A nanobody against a DUF4783 domain-containing protein from Bacteroidota

The surface this nanobody covers is made mostly of beta strands. Tyrosines and a valine offer rings and hydrocarbon to lean against, while glutamates and arginines offer charged partners. The target is a DUF4783 domain-containing protein from Bacteroidota. Every structure here, and every gain, loss or tie, is estimated by computation rather than measured.

Target sequence: MKQILTLLVVFFAYTAYSQNTEALISGLKNGSAAAVAKHFEANIELTLGKNSSAYSKQQAEAVLRNYFTKNSVKGFELKHQGTSPEGSKYLVGTLQTANGNFNTYAYGKAANGMFLVRELRIEE

Starting nanobody: QVQLQESGGGLVQPGGSLRLSCAASGSISRILLMGWYRQAPGKQREPVAISTSGGRANYAEPVKGRFTISRDNAQNKVYLQMNSLKPEDTAVYYCWLVDFGLEGESWGQGTQVTVSS

The predicted pose of the binder on its target:
């Protein structure tokens, strides 16, 4: 009983963590500003091509939605990601769009099973 | 592979200053994140200061206001200016980077910083 509960807790933690990471990746892959913005901190630095600014979460979603409208997303290829024991987290990949393939990274922290993004950069 | 070489560590009295340097060489594509982690005896490695390619800096709470990260993208170098050093800053300091290429993150060998009377 005790060993089964221990295994279930470990398994659940791994599954929840992986799903939250995959949800952000899926949002990028599908060009869904709403899905991506669920991961934003209350204030986020958003760099889209040459334009970089700090936004509220809600403003960042709107700016990102407009960007995905202008750059129709075909997909996203994850290249690598990392997490430290104290919760810093990043991912790096390629956003595939109708206007080209753009280097993309997100940086922030893992907290409560969620990747909270402080910075998202899409470089044309 | 990317190689990282730290320098500038040493022994310093409380309240003193040190400047750490790190040079990256090897098969570098595009460095996205550069920074410093540290590991005190018996503790897990923790971030100290991280600089993005856009020039933003992120600091661990215990070092805010005392440490300043800067980077030289042309020479693939990162620096950590450490002021008002305290005994709890005693650790091995590791240079760290993330390159956009296929190699993921890279770590230096570490440089010892000891803050003691």
């Amino acid at each position: 009983m005790k060993q089964i509960l221990t295994l279930l807790v470990v398994f659940f933690a791994y599954t929840a963590y992986s799903q939250n990471t995959e949800a952000l990746i899926s949002g990028l892959k599908n060009g869904s500003a709403a899905a991506v913005a669920k991961h934003f901190e209350a204030n986020i630095e958003l760099t889209l091509g040459k334009n970089s600014s700090a936004y509220s979460k809600q403003q960042a979603e709107a700016v990102l939605r407009n960007y995905f409208t202008k750059n129709s997303v075909k997909g996203f290829e994850l290249k690598h990601q990392g997490t430290s024991p104290e919760g810093s987290k990043y991912l790096v990949g390629t956003l595939q769009t109708a206007n080209g393939n753009f280097n993309t990274y997100a940086y922030g922290k893992a907290a409560n099973g969620m990747f909270l993004v402080r910075e998202l950069r899409i470089e044309e | 592979q990317v190689q990282l070489q730290e320098s500038g560590g040493g022994l310093v009295q409380p309240g003193g200053s040190l400047r750490l340097s790190c040079a990256a060489s090897g098969s570098i594509s595009r460095i996205l994140l550069m920074g410093w982690y540290r590991q005190a005896p018996g503790k897990q490695r923790e971030p100290v200061a991280i600089s993005t390619s856009g020039g933003r800096a992120n600091y661990a709470e215990p070092v805010k206001g005392r440490f300043t990260i800067s980077r030289d993208n042309a020479q693939n170098k990162v620096y950590l200016q450490m002021n008002s050093l305290k005994p709890e800053d005693t650790a091995v300091y590791y240079c760290w980077l993330v390159d956009f290429g296929l190699e993921g993150e890279s770590w230096g060998q570490g440089t010892q910083v000891t803050v003691s009377s």

Numbering runs sequentially along each chain, not by an antibody scheme. At the start, binder Leu32, Leu33, Ile50, Trp96 and Val98 lie against the target's Tyr90, Tyr105 and Tyr107. Binder Arg30 pairs with target Glu123, and binder Arg56 with target Glu45. We compare each variant with the working design, the best so far.

1. We begin with arginine 56 to lysine in CDR2, plus aspartate 99 to serine and phenylalanine 100 to threonine in CDR3. Predicted affinity is lower. The model cannot place this variant reliably, so we have only the old contacts to reason from. Threonine may be too small to replace the ring that covers target Val92 and Asn103, but the three substitutions cannot be separated.

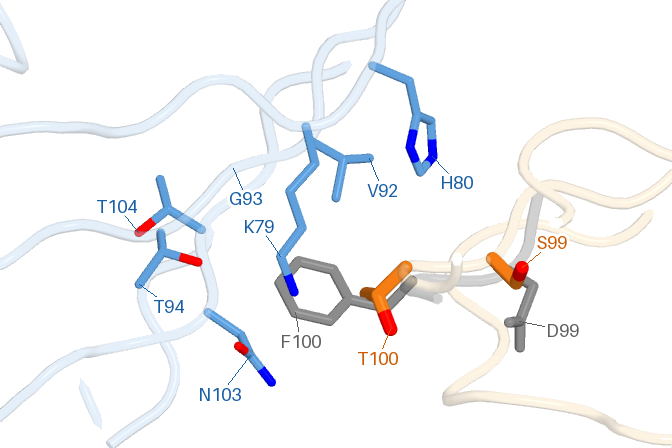
Phenylalanine 100 to threonine and aspartate 99 to serine, laid onto the earlier design's pose near target Val92 and Asn103, with old side chains gray, new ones orange and target residues blue. Each close-up shows one of several predicted models, with close polar atoms joined by dashes; the text counts only contacts that most of the models share.

2. Next come leucine 32 to tryptophan in CDR1, arginine 56 to asparagine, and asparagine 58 to tryptophan in CDR2. The variant comes out behind in the prediction, with no dependable pose. The bulky rings may crowd the places where Leu32 meets target Tyr105 and Asn58 meets target Tyr107 and Arg118. The charge that pairs with target Glu45 is also gone.

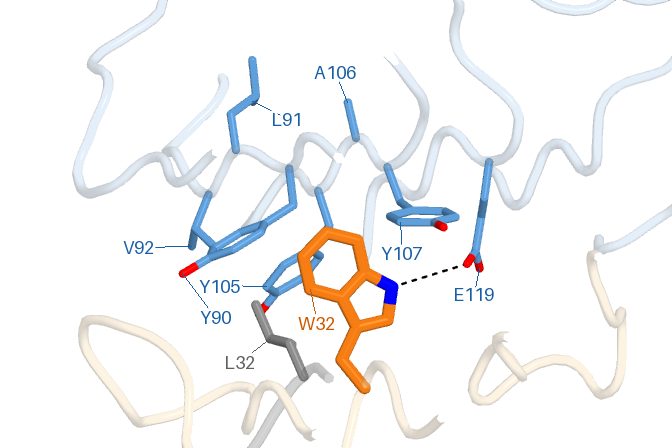
Leucine 32 to tryptophan, with target Tyr90, Tyr105 and Tyr107.

3. Now take leucine 33 to phenylalanine in CDR1, arginine 56 to glutamate, and glycine 101 to leucine in CDR3. By the model, this is less likely to bind, and its placement is uncertain. Leu33 nestles among the target's tyrosines, where a rigid ring might fit poorly, and a glutamate at 56 could repel target Glu45.

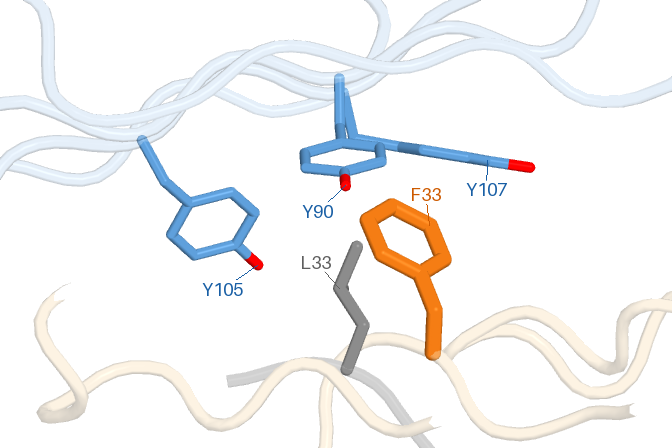
Leucine 33 to phenylalanine, with target Tyr90, Tyr105 and Tyr107.

4. With glycine 101 to tyrosine alone, predicted affinity is about the same. The glycine has no lasting contact, whereas the tyrosine rests against target Asn103 and hydrogen-bonds to it. That added contact brings no clear benefit, and we keep the starting design.

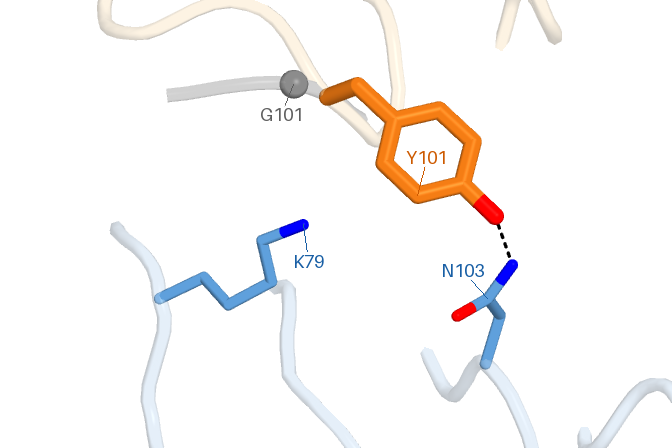
Glycine 101 to tyrosine, with target Lys79 and Asn103.

5. This variant combines leucine 32 to glutamate, aspartate 99 to glutamate, and glycine 104 to leucine in CDR3. It falls behind in the prediction, and no trustworthy pose emerges. Putting a charge where leucine lies against target Tyr105 is one plausible cost. Replacing the flexible glycine, which only grazes target His80, could be another.

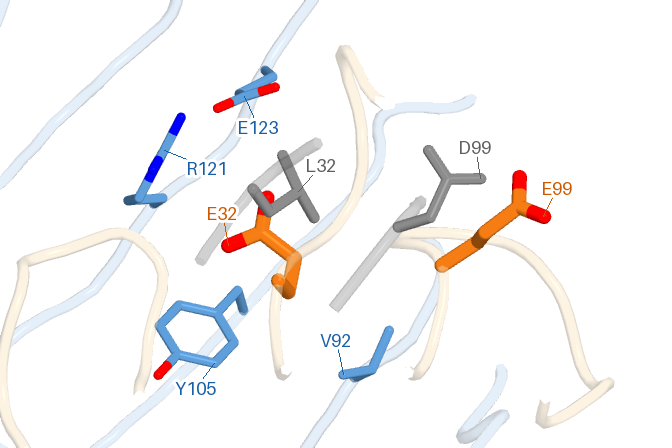
Leucine 32 to glutamate and aspartate 99 to glutamate, with target Val92, Tyr105, Arg121 and Glu123.

6. Changing aspartate 99 to glutamine gives higher predicted affinity. The aspartate has no stable partner, and the glutamine merely brushes target Val92, so direct contact explains little. The whole pose shifts, however. Binder Pro47 and Ile50 move onto target Pro85, leaving Glu86 and Tyr107 respectively. Binder Lys64 reaches target Glu86, while binder Asn58 loses its hydrogen bond to target Arg118. The gain may come from this reseating, and Gln99 enters the working design.

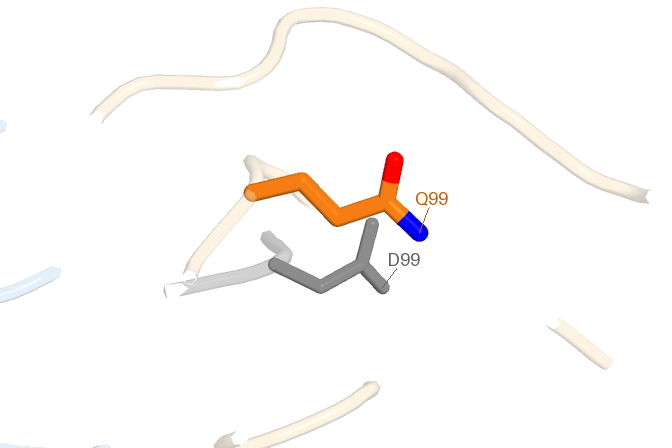
Aspartate 99 to glutamine, with no target residue close enough to be drawn.

7. Leucine 33 to isoleucine makes the nanobody less likely to bind, by the model. Leucine reaches target Tyr90, Tyr105 and Tyr107; isoleucine loses Tyr107, although binder Ile50 picks that ring up. The two side chains are equally large but branch at different points, which suggests that shape matters here.

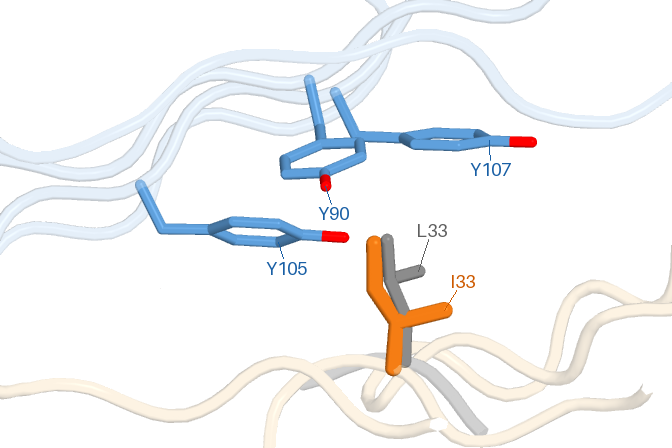
Leucine 33 to isoleucine, with target Tyr90, Tyr105 and Tyr107.

8. We turn to phenylalanine 100 to tyrosine, which comes out ahead in the prediction. The phenylalanine by now lies across target Val92, Asn103, Thr104, Tyr105 and Glu123. Tyrosine keeps all of these except Thr104 and adds a hydrogen bond to Glu123. A hydroxyl suits a ring that ends beside a carboxylate, and this probably explains the gain. We carry Tyr100 forward.

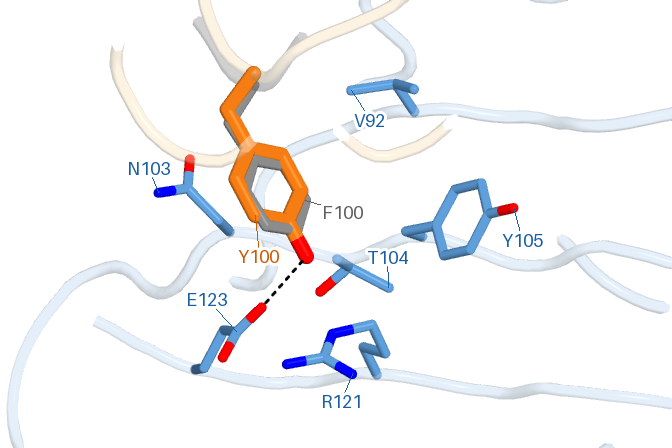
Phenylalanine 100 to tyrosine, with target Val92, Asn103, Tyr105 and Glu123.

9. For glycine 54 to alanine in CDR2, the prediction is essentially level. Both residues only skim target Glu45 and Glu119. The methyl group seems to be tolerated without finding anything to grip, and the working design keeps its glycine.

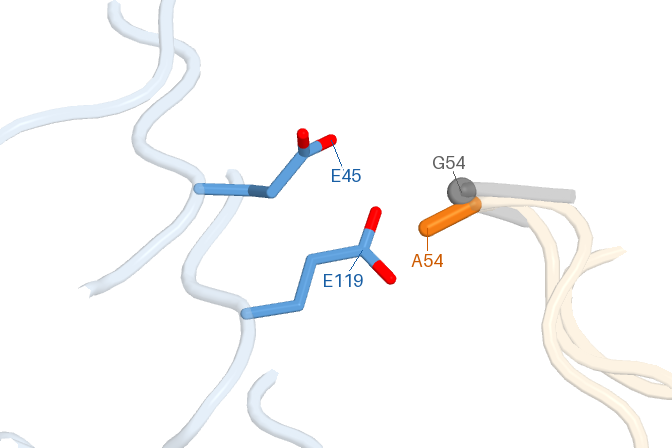
Glycine 54 to alanine, with target Glu45 and Glu119.

10. With arginine 30 to serine in CDR1, predicted affinity is far lower. The arginine forms a salt bridge with target Glu123 and lies against both it and Arg121, despite sharing the latter's charge. Serine holds neither. Elsewhere, binder Tyr37 loses its hydrogen bond to the backbone of target Thr83, and binder Ile50 leaves target Pro85. The long, positive side chain appears to anchor the wider pose.

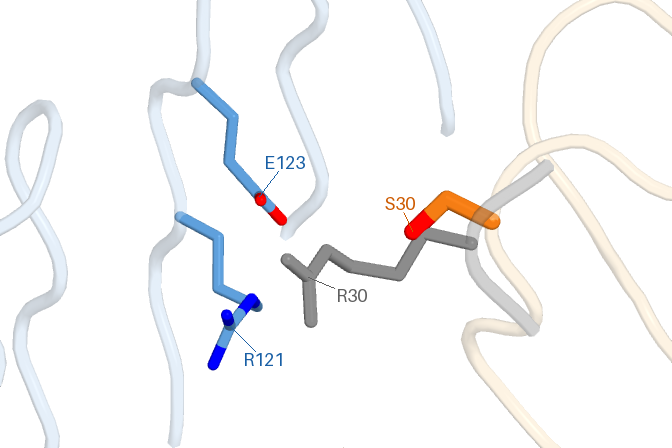
Arginine 30 to serine, with target Arg121 and Glu123.

11. We revisit glycine 101 to tyrosine, now alongside Gln99 and Tyr100. The variant comes out far behind in the prediction and cannot be positioned with confidence. The glycine only grazes target Lys79, so lost contacts do not explain the drop. The same substitution is neutral in variant 4, so its effect depends on the surrounding sequence.

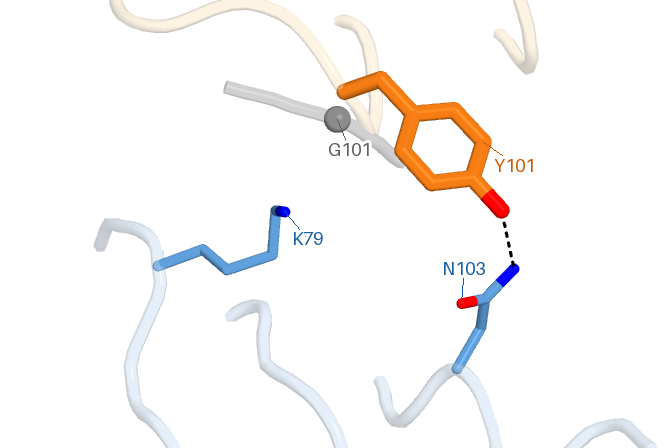
Glycine 101 to tyrosine, with target Lys79 and Asn103.

12. Here we have serine 53 to asparagine in CDR2, arginine 56 to lysine, and glycine 101 to histidine. The model finds this much less likely to bind and settles on no clear pose. Ser53 hydrogen-bonds to target Glu119, an arrangement asparagine could disturb, while Arg56 has no regular partner at this stage. The ring at 101 may also contribute.

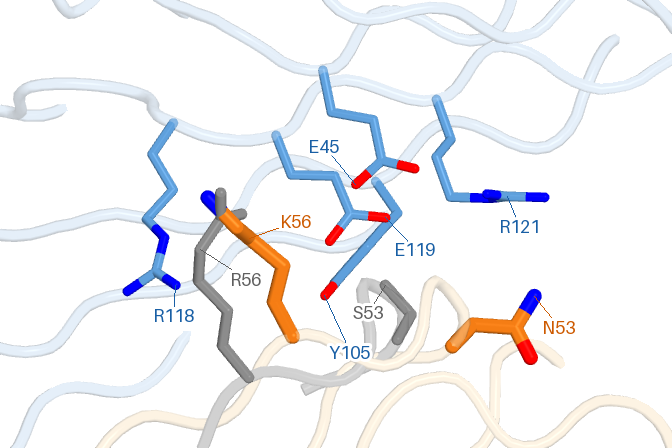
Serine 53 to asparagine and arginine 56 to lysine, with target Glu45, Arg118 and Glu119.

13. Tyrosine 59 to alanine in CDR2 lowers predicted affinity. The tyrosine makes only glancing contact with target Pro85 and Glu86, and alanine makes no steady contact. Binder Asn58 also loses a hydrogen bond to target Tyr107, so the ring may help by holding its neighbor in place.

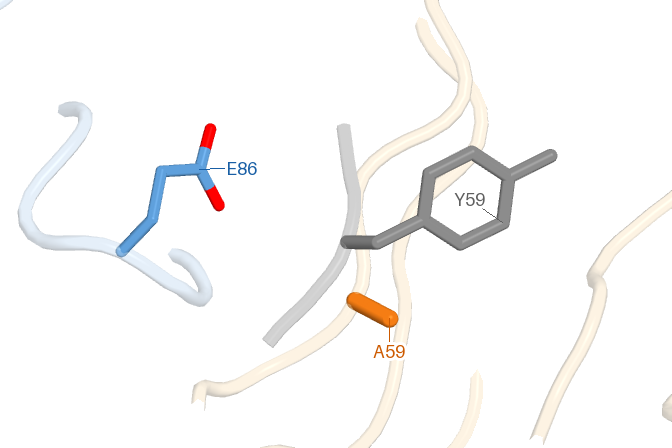
Tyrosine 59 to alanine, with target Glu86.

14. Now we combine glycine 54 to alanine, asparagine 58 to valine, and glycine 101 to tyrosine. By the model, this variant is more likely to bind. Valine trades the hydrogen bond to target Tyr107 for a nonpolar contact with target Pro85. Ala54 now sits against target Glu45 and Glu119, and Glu119 takes hydrogen bonds from binder Thr52 and the backbones of Ser53 and Ala54. Ser53 also meets target Tyr105, while Tyr101 has no lasting contact. On the same background, Ala54 alone is neutral and Tyr101 alone is strongly unfavorable. That hints at a role for valine, but it is never tried alone, so the credit belongs to the combination. All three join the working design.

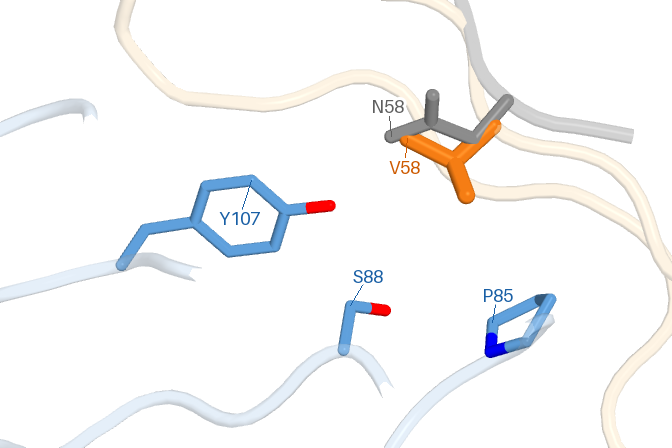
Asparagine 58 to valine, with target Pro85, Ser88 and Tyr107.

15. Leucine 32 to isoleucine, serine 53 to glycine, and tyrosine 101 to threonine together leave predicted affinity roughly unchanged. Isoleucine still meets target Tyr105. Glycine keeps the backbone bond to target Glu119 and swaps packing against Tyr105 for another backbone bond. Threonine brushes target Lys79, His80 and Val92. Meanwhile, binder Arg30 and Tyr100 lose some packing around target Glu123. Gains and losses may cancel, and we adopt none of these substitutions.

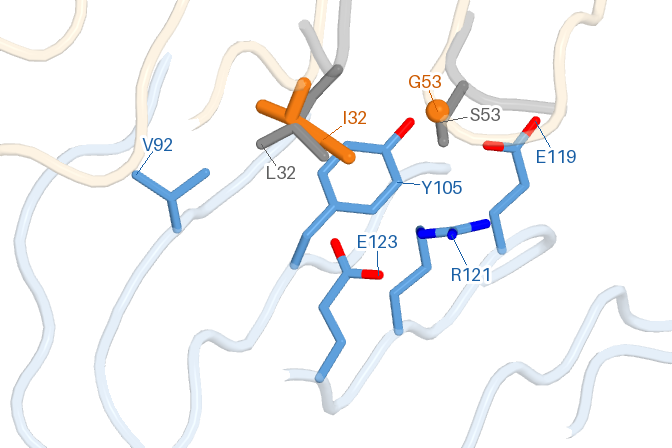
Serine 53 to glycine and leucine 32 to isoleucine, with target Tyr105 and Glu119.

16. Consider leucine 32 to phenylalanine, tyrosine 100 to arginine, and tyrosine 101 to asparagine. The prediction puts this variant far behind, without a credible pose. Arginine removes the ring that spans target Val92 through to Glu123, and phenylalanine may crowd target Tyr105. Either could contribute, and we cannot exclude an effect at 101.

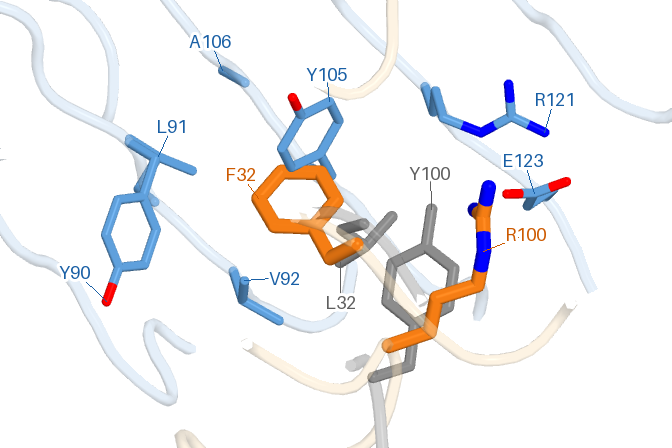
Tyrosine 100 to arginine and leucine 32 to phenylalanine, laid onto the earlier design's pose near target Val92, Tyr105 and Glu123.

The best design overall is variant 14, carrying Ala54, Val58, Gln99, Tyr100 and Tyr101. It comes out far ahead of the start in the prediction, with a confidently modelled interface.

Final nanobody: QVQLQESGGGLVQPGGSLRLSCAASGSISRILLMGWYRQAPGKQREPVAISTSAGRAVYAEPVKGRFTISRDNAQNKVYLQMNSLKPEDTAVYYCWLVQYYLEGESWGQGTQVTVSS

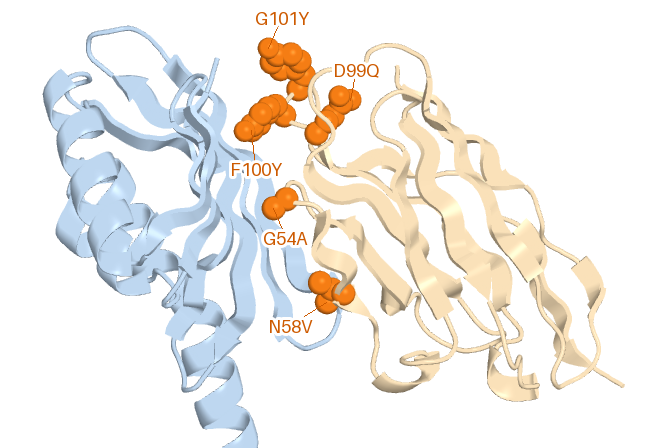
The whole final complex, with the target pale blue, the binder pale orange, and side chains that differ from the start as orange spheres.

So what does this target want? The predictions favor a long, positive side chain at binder position 30 and a tyrosine at 100, both engaging target Glu123. They favor leucine at 33 against target Tyr90 and Tyr105, supported by Trp96, Val98 and an aliphatic residue at 32. Glutamine is preferred to aspartate at 99, apparently for the pose it allows. In that pose, small residues at binder positions 52 to 54 hydrogen-bond to target Glu119, which binder Arg56 also pairs with, while binder Pro47, Ile50 and Val58 cover target Pro85.

The predictions argue against serine at 30, isoleucine at 33 and alanine at 59. Rings or a negative charge at 32, and loss of the ring at 100, are also suspect, though they appear only in combinations. Tyrosine at 101 calls for caution, because its predicted effect changes with the rest of the binder.